Mutating a minibinder against an acetolactate synthase subunit

The target is the probable acetolactate synthase small subunit from Methanothermobacter thermautotrophicus.

Target sequence: MIEMEPDTHIISALVEHKPGVLQRVAGLFTRRGFNIENITVGESETPGIARMTIIARGDDRVLEQITKQLNKLIDVIKVRDLEPAATVKRELCMVKVHAPSESERSEIIQYTNIFRGRIVDVSPDALTVEVTGDSEKIDAFLELLRNFGIKELARTGPTAMSRGSRTM

Starting binder sequence: QTTEVPVDVIIFEENGKKMLEVDFEGKKYKAYYAEKSGNSLSAFRDDDDNLIVVSVDKNGEGIAKVFFDDQ

Every structure and every effect on binding described here comes from computation, not experiment.

1. Q: The binder's F44 grazes target I114, its D49 forms a salt bridge with target R116, and its F67 rests against target E136 and K137. How does a design with F44M, D49E and F67Y compare with the starting binder?

A: It probably underperforms, so the start remains the running best. The modelled complex is too uncertain to show new contacts, and no single mutation can be blamed.

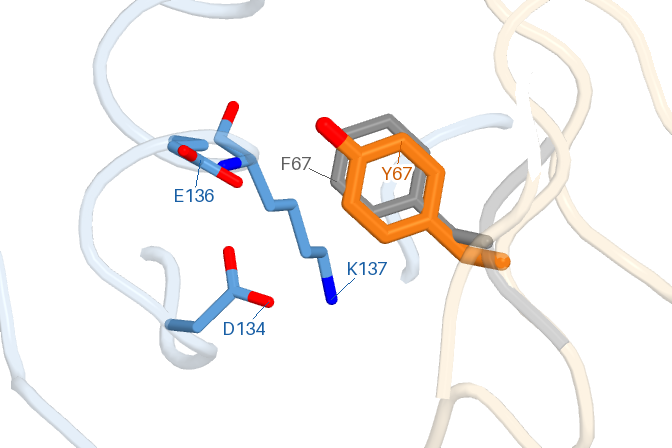
F67Y near target D134, E136 and K137, with the old side chain gray, the new one orange and target residues blue. These views use one predicted model apiece and draw its polar contacts as dashes; the text counts only contacts that most of the models share.

2. Q: Binder R45 hydrogen-bonds to the backbone of target I114 and lies against I114 and R116, near the positive charges of R116 and K137. Binder V53 touches target F115 and A140, while binder K65 brushes target E136. Is predicted binding lower or higher after R45Q, V53Y and K65Y?

A: Lower, and no reliable binding geometry emerges. Tyrosine may be too large for the valine's place, though that mutation is not tested alone.

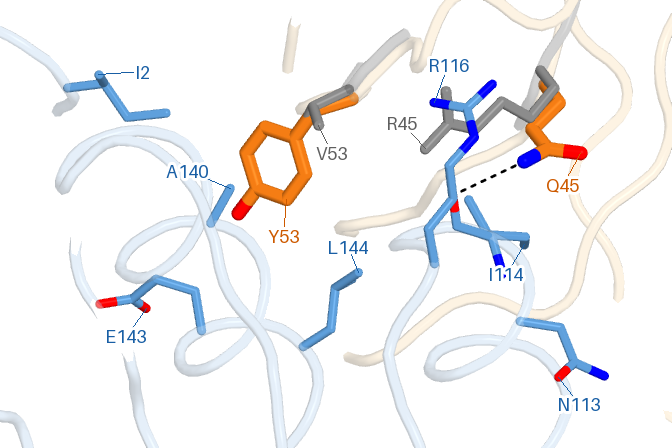
R45Q and V53Y with target residues including I114, R116, A140 and L144.

3. Q: Return to binder D49, the strand residue paired with target R116. Does D49Y alone gain or lose predicted affinity?

A: It loses affinity in the prediction. Its contacts cannot be read with confidence, but a neutral tyrosine cannot form a salt bridge, so losing that pairing is a plausible cause.

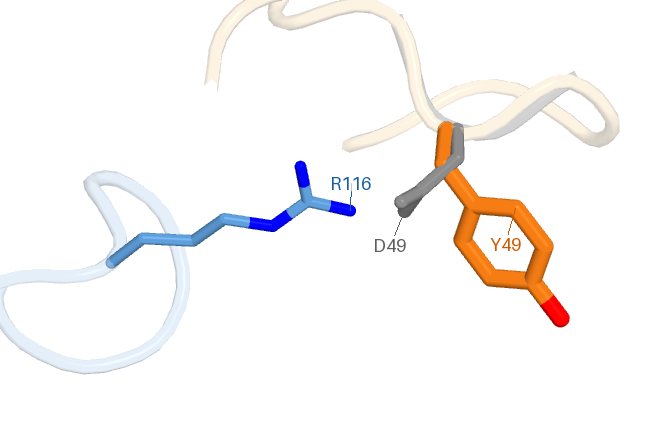
D49Y beside target R116.

4. Q: Binder F24 has no consistent target contact, R45 holds the backbone of target I114, and binder V53 meets target F115 and A140. Are F24Y, R45L and V53I likely to make the binder stickier?

A: No, it is predicted to be less sticky, and its placement is uncertain. Leucine removes a possible charge repulsion but, lacking a side-chain donor, also gives up the hydrogen bond. That may be a poor trade, or the other mutations may be responsible.

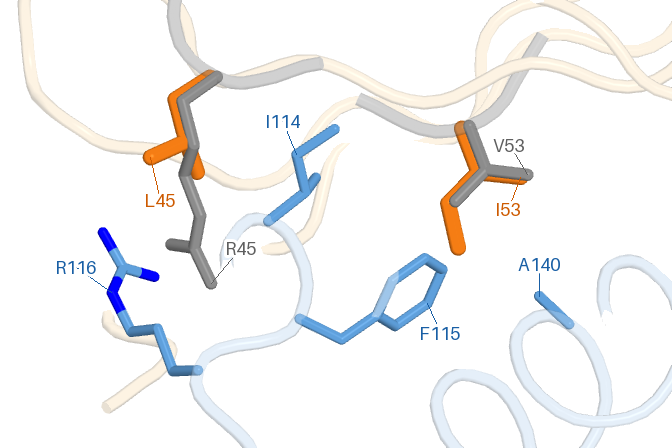
R45L and V53I with target I114, F115, R116 and A140.

5. Q: Binder K36 makes a salt bridge with target E143, binder S42 skims target L144, and binder R45 lies along target I114 and R116. Is the binder predicted to be worse after K36H, S42V and R45Y?

A: Yes, it is predicted to bind far worse. There is no trustworthy structure to inspect, but a mostly neutral histidine would probably weaken the E143 pairing. Glutamine, leucine and tyrosine at 45 have now all appeared in losing designs, which suggests, without isolating it, that the arginine is useful.

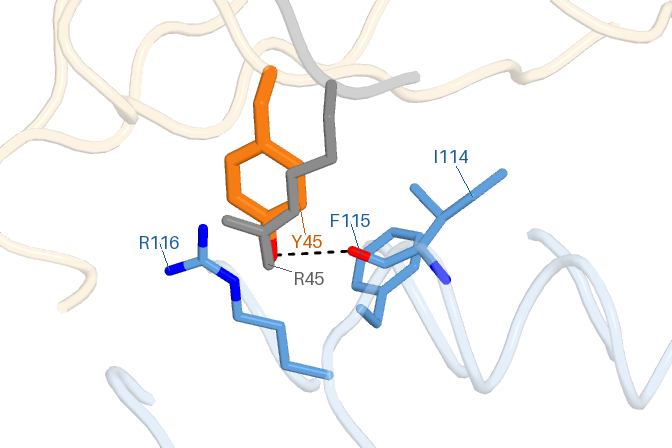
R45Y with target I114, F115 and R116.

6. Q: Binder Y32 leans on target Q110. Binder A34 only just reaches target Y111, L144 and N147, as binder F44 does target I114. How do Y32W, A34W and F44M fare against the running best?

A: The design probably underperforms. W32 and M44 keep the old contacts and W34 settles against target Y111 and L144, but binder E35 loses its backbone hydrogen bond to target N147, and binder K36 loses target E143. The bulky ring at 34 may displace its own strand.

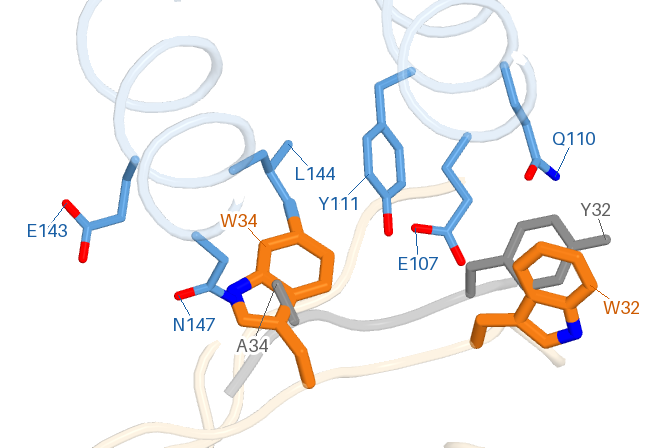
A34W and Y32W with target residues including Q110, Y111, L144 and N147.

7. Q: Stay with the small binder A34, scarcely in reach of target Y111, L144 and N147. Is computed binding lower or higher after A34H alone?

A: Higher, and this becomes the running best. H34 hydrogen-bonds to target E107 and fits against Y111, N147 and F148, while binder A43 and K65 gain packing on target Y111 and E136, respectively. Filling this space apparently outweighs the loss of the binder's E35 backbone bond and K36 packing.

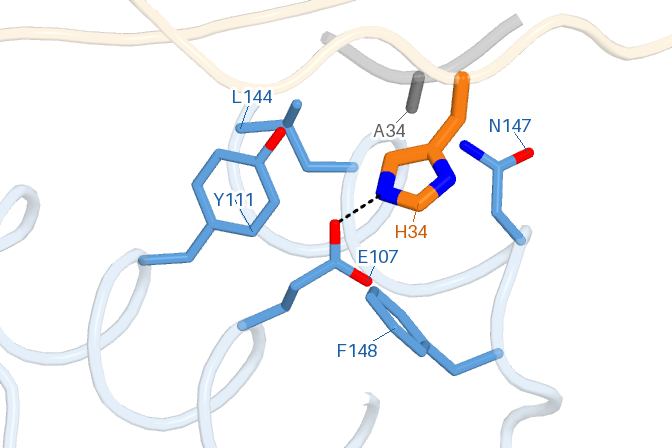
A34H among target E107, Y111, L144, N147 and F148.

8. Q: Binder H34 now engages target E107, Y111, N147 and F148. Binder K36 merely brushes target N147, and binder S42 skims target Y111 and L144. Does a design with H34V, K36R and S42T gain or lose predicted affinity?

A: It is predicted to lose affinity, so H34 stays. V34 packs only against target L144. R36 bonds with target E143 and N147, near the positive R146, and binder E35 regains its backbone bond. However, the binder's T2, Y32 and L41 lose contacts with target E136, E107 and E143, respectively, so scattered losses may outweigh the gains.

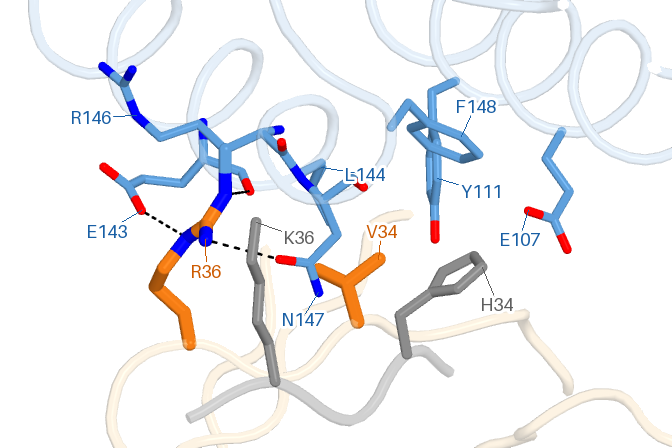
H34V and K36R with target residues including Y111, E143, L144 and R146.

9. Q: Binder strand residues K18 and A31 have no lasting target contact, while H34 still bonds to target E107 beside the rings of Y111 and F148. Are K18R, A31N and H34V likely to make the binder stickier?

A: Yes, it is predicted to be stickier, and all three mutations carry forward. N31 hydrogen-bonds to target Q110, V34 nestles against target Y111, L144 and F148, and R18 finds no steady partner. The backbones of binder Y33 and E35 bond to target Y111 and N147. Valine plausibly suits this hydrophobic patch, but it also appears in design 8, so its value seems to depend on the accompanying mutations.

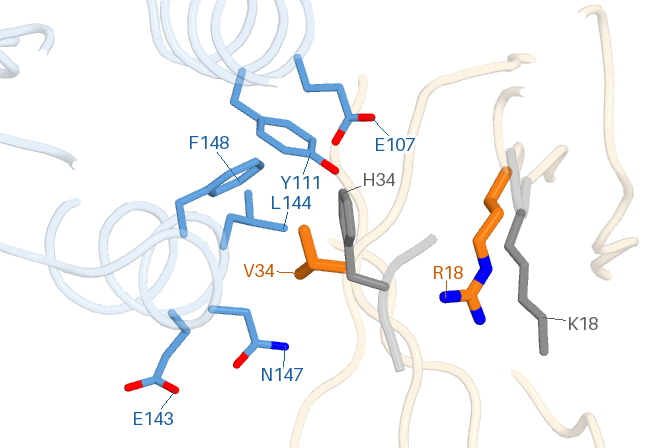
H34V and K18R with target residues including E107, Y111, L144 and F148.

10. Q: Binder K36 again lies against target E143 in a salt bridge, while the binder's loop residue D47 and strand residue G62 make no regular target contact. Is predicted binding worse after K36R, D47E and G62A?

A: No, it is about the same, and the running best stands. R36 keeps the salt bridge and adds packing on target R146 and N147, while E47 and A62 stay uninvolved. Repulsion from R146, and binder V34's lost contact with target F148, may cancel any gain.

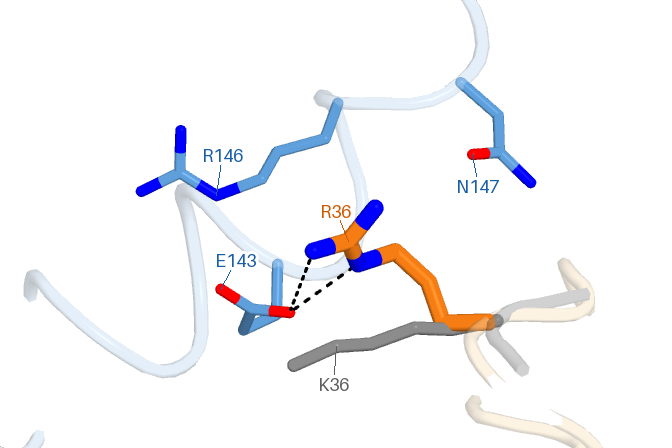
K36R with target E143, R146 and N147.

11. Q: Binder V5, in a strand, and S37, in a loop, have no stable target partner, whereas K36 pairs with target E143. How do V5K, K36D and S37G compare with the running best?

A: The design probably underperforms. K5 and G37 find no partner either. D36 forms a salt bridge with target R146 but sits near the negative E143, and binder Y33 loses its backbone bond. The likely lesson is that position 36 does better complementing E143 than R146.

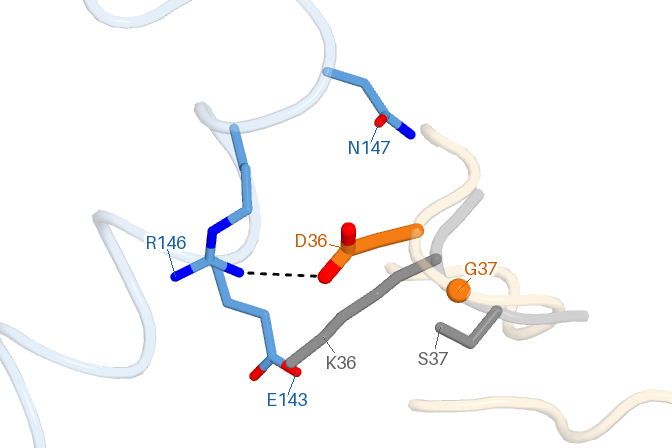
K36D and S37G with target E143, R146 and N147.

12. Q: Binder strand residue I11 makes no steady target contact, K36 pairs with target E143, and binder S42 lightly touches target Y111 and L144. Is modelled binding lower or higher after I11K, K36R and S42T?

A: Higher, giving a new running best. R36 keeps the E143 salt bridge and lies against target R146 despite their like charges. T42 touches as lightly as serine did, K11 has no partner, and binder Y33 loses its backbone bond. These contacts do not explain the gain, especially as K36R and S42T also occur in design 8.

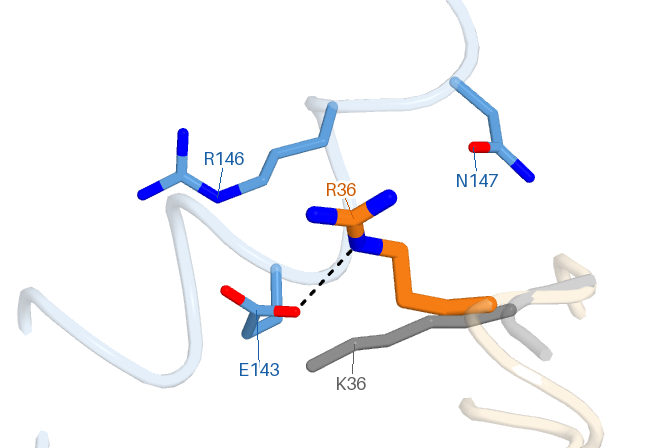
K36R beside target E143, R146 and N147.

13. Q: Binder D49 pairs with target R116, binder L51 sits against target I114, F115 and K137, and binder F67 covers target E136 and K137. Do D49T, L51F and F67W gain or lose predicted affinity?

A: They lose a great deal in the prediction and are dropped. F51 keeps leucine's partners, and W67 adds a hydrogen bond to target D134 and packing on A140, but T49 hardly reaches R116. Despite some gains elsewhere, binder T2 loses its bond to target E136, and binder A43 shifts from target F115 to I114. The missing salt bridge probably matters, as in design 3, and the larger rings may disturb the fit.

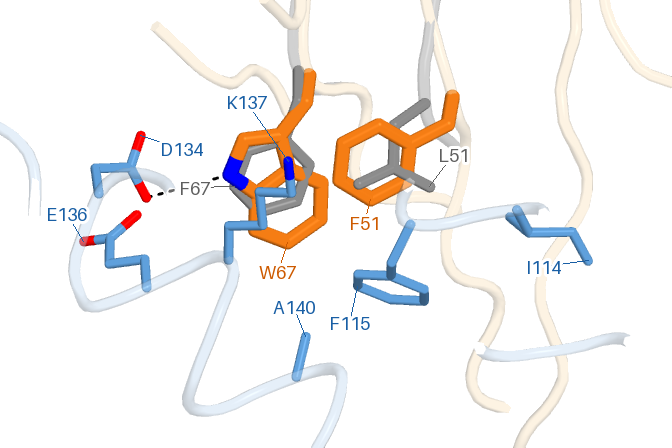
F67W and L51F with target residues including I114, F115, D134 and K137.

14. Q: The binder's T2 and N31 hydrogen-bond to target E136 and Q110, respectively, and its E35 backbone bonds to target N147. Are T2S, N31A and E35K likely to make it stickier?

A: No, it is predicted to be slightly less sticky, so the running best is unchanged. S2 and K35 preserve their bonds, but A31 cannot hold Q110, a plausible cause. Binder R45 also loses packing on target I114, and binder Q71 its backbone bond to target R90.

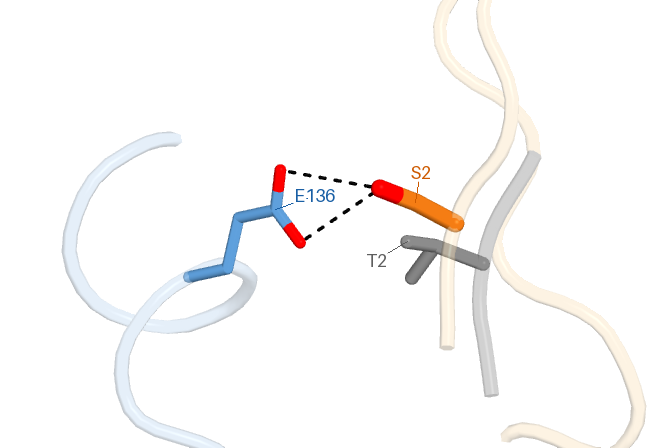
T2S beside target E136.

15. Q: Binder T2, in the first strand, hydrogen-bonds to target E136. Is the binder predicted to be worse after T2S alone?

A: No, it is expected to bind about the same, and T2 stays. Serine keeps the bond, so the hydroxyl appears sufficient. This points to N31A or E35K for the slight loss in design 14.

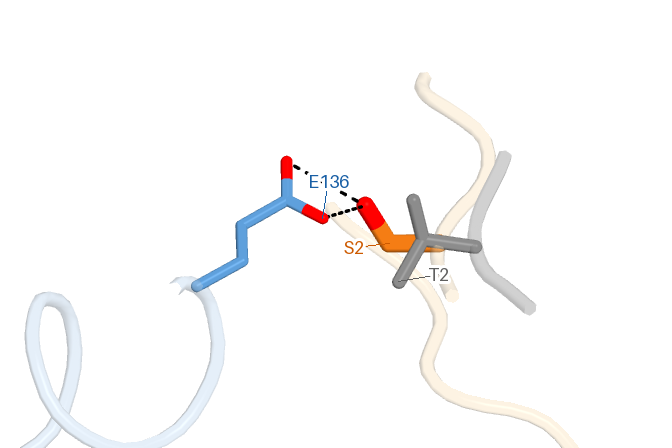
T2S as a single mutation, beside target E136.

The overall best is design 12, which differs from the start by I11K, K18R, A31N, A34V, K36R and S42T. It is predicted to bind far better than the start, with moderate confidence in the modelled interface.

Final binder sequence: QTTEVPVDVIKFEENGKRMLEVDFEGKKYKNYYVERSGNSLTAFRDDDDNLIVVSVDKNGEGIAKVFFDDQ

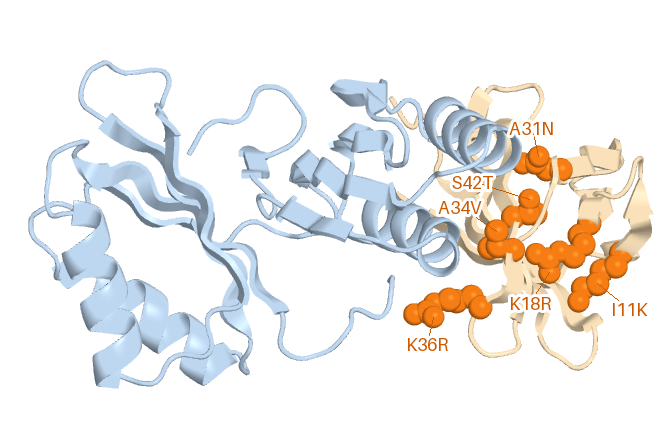
The whole final complex, with the target pale blue, the binder pale orange and side chains that differ from the start as orange spheres.

What, then, does this target want? The predictions favor modest hydrophobic side chains on the binder's strands: V34 against target Y111, L144 and F148, and binder A43, L51 and V53 around target F115, with binder F67 alongside on target E136 and K137. Histidine also serves at 34, and is the only improvement isolated by a single mutation.

Around that core, they favor complementary polar groups: aspartate at 49 and 70 for target R116 and K137, lysine or arginine at 36 for target E143, a hydroxyl at 2 for target E136, and probably asparagine at 31 for target Q110 and arginine at 45 for the backbone of target I114. They argue most directly against giving up binder D49. Less certainly, because these mutations come in groups, they disfavor replacing R45, putting an acid at 36, and crowding positions 34, 51, 53 or 67 with larger aromatic rings.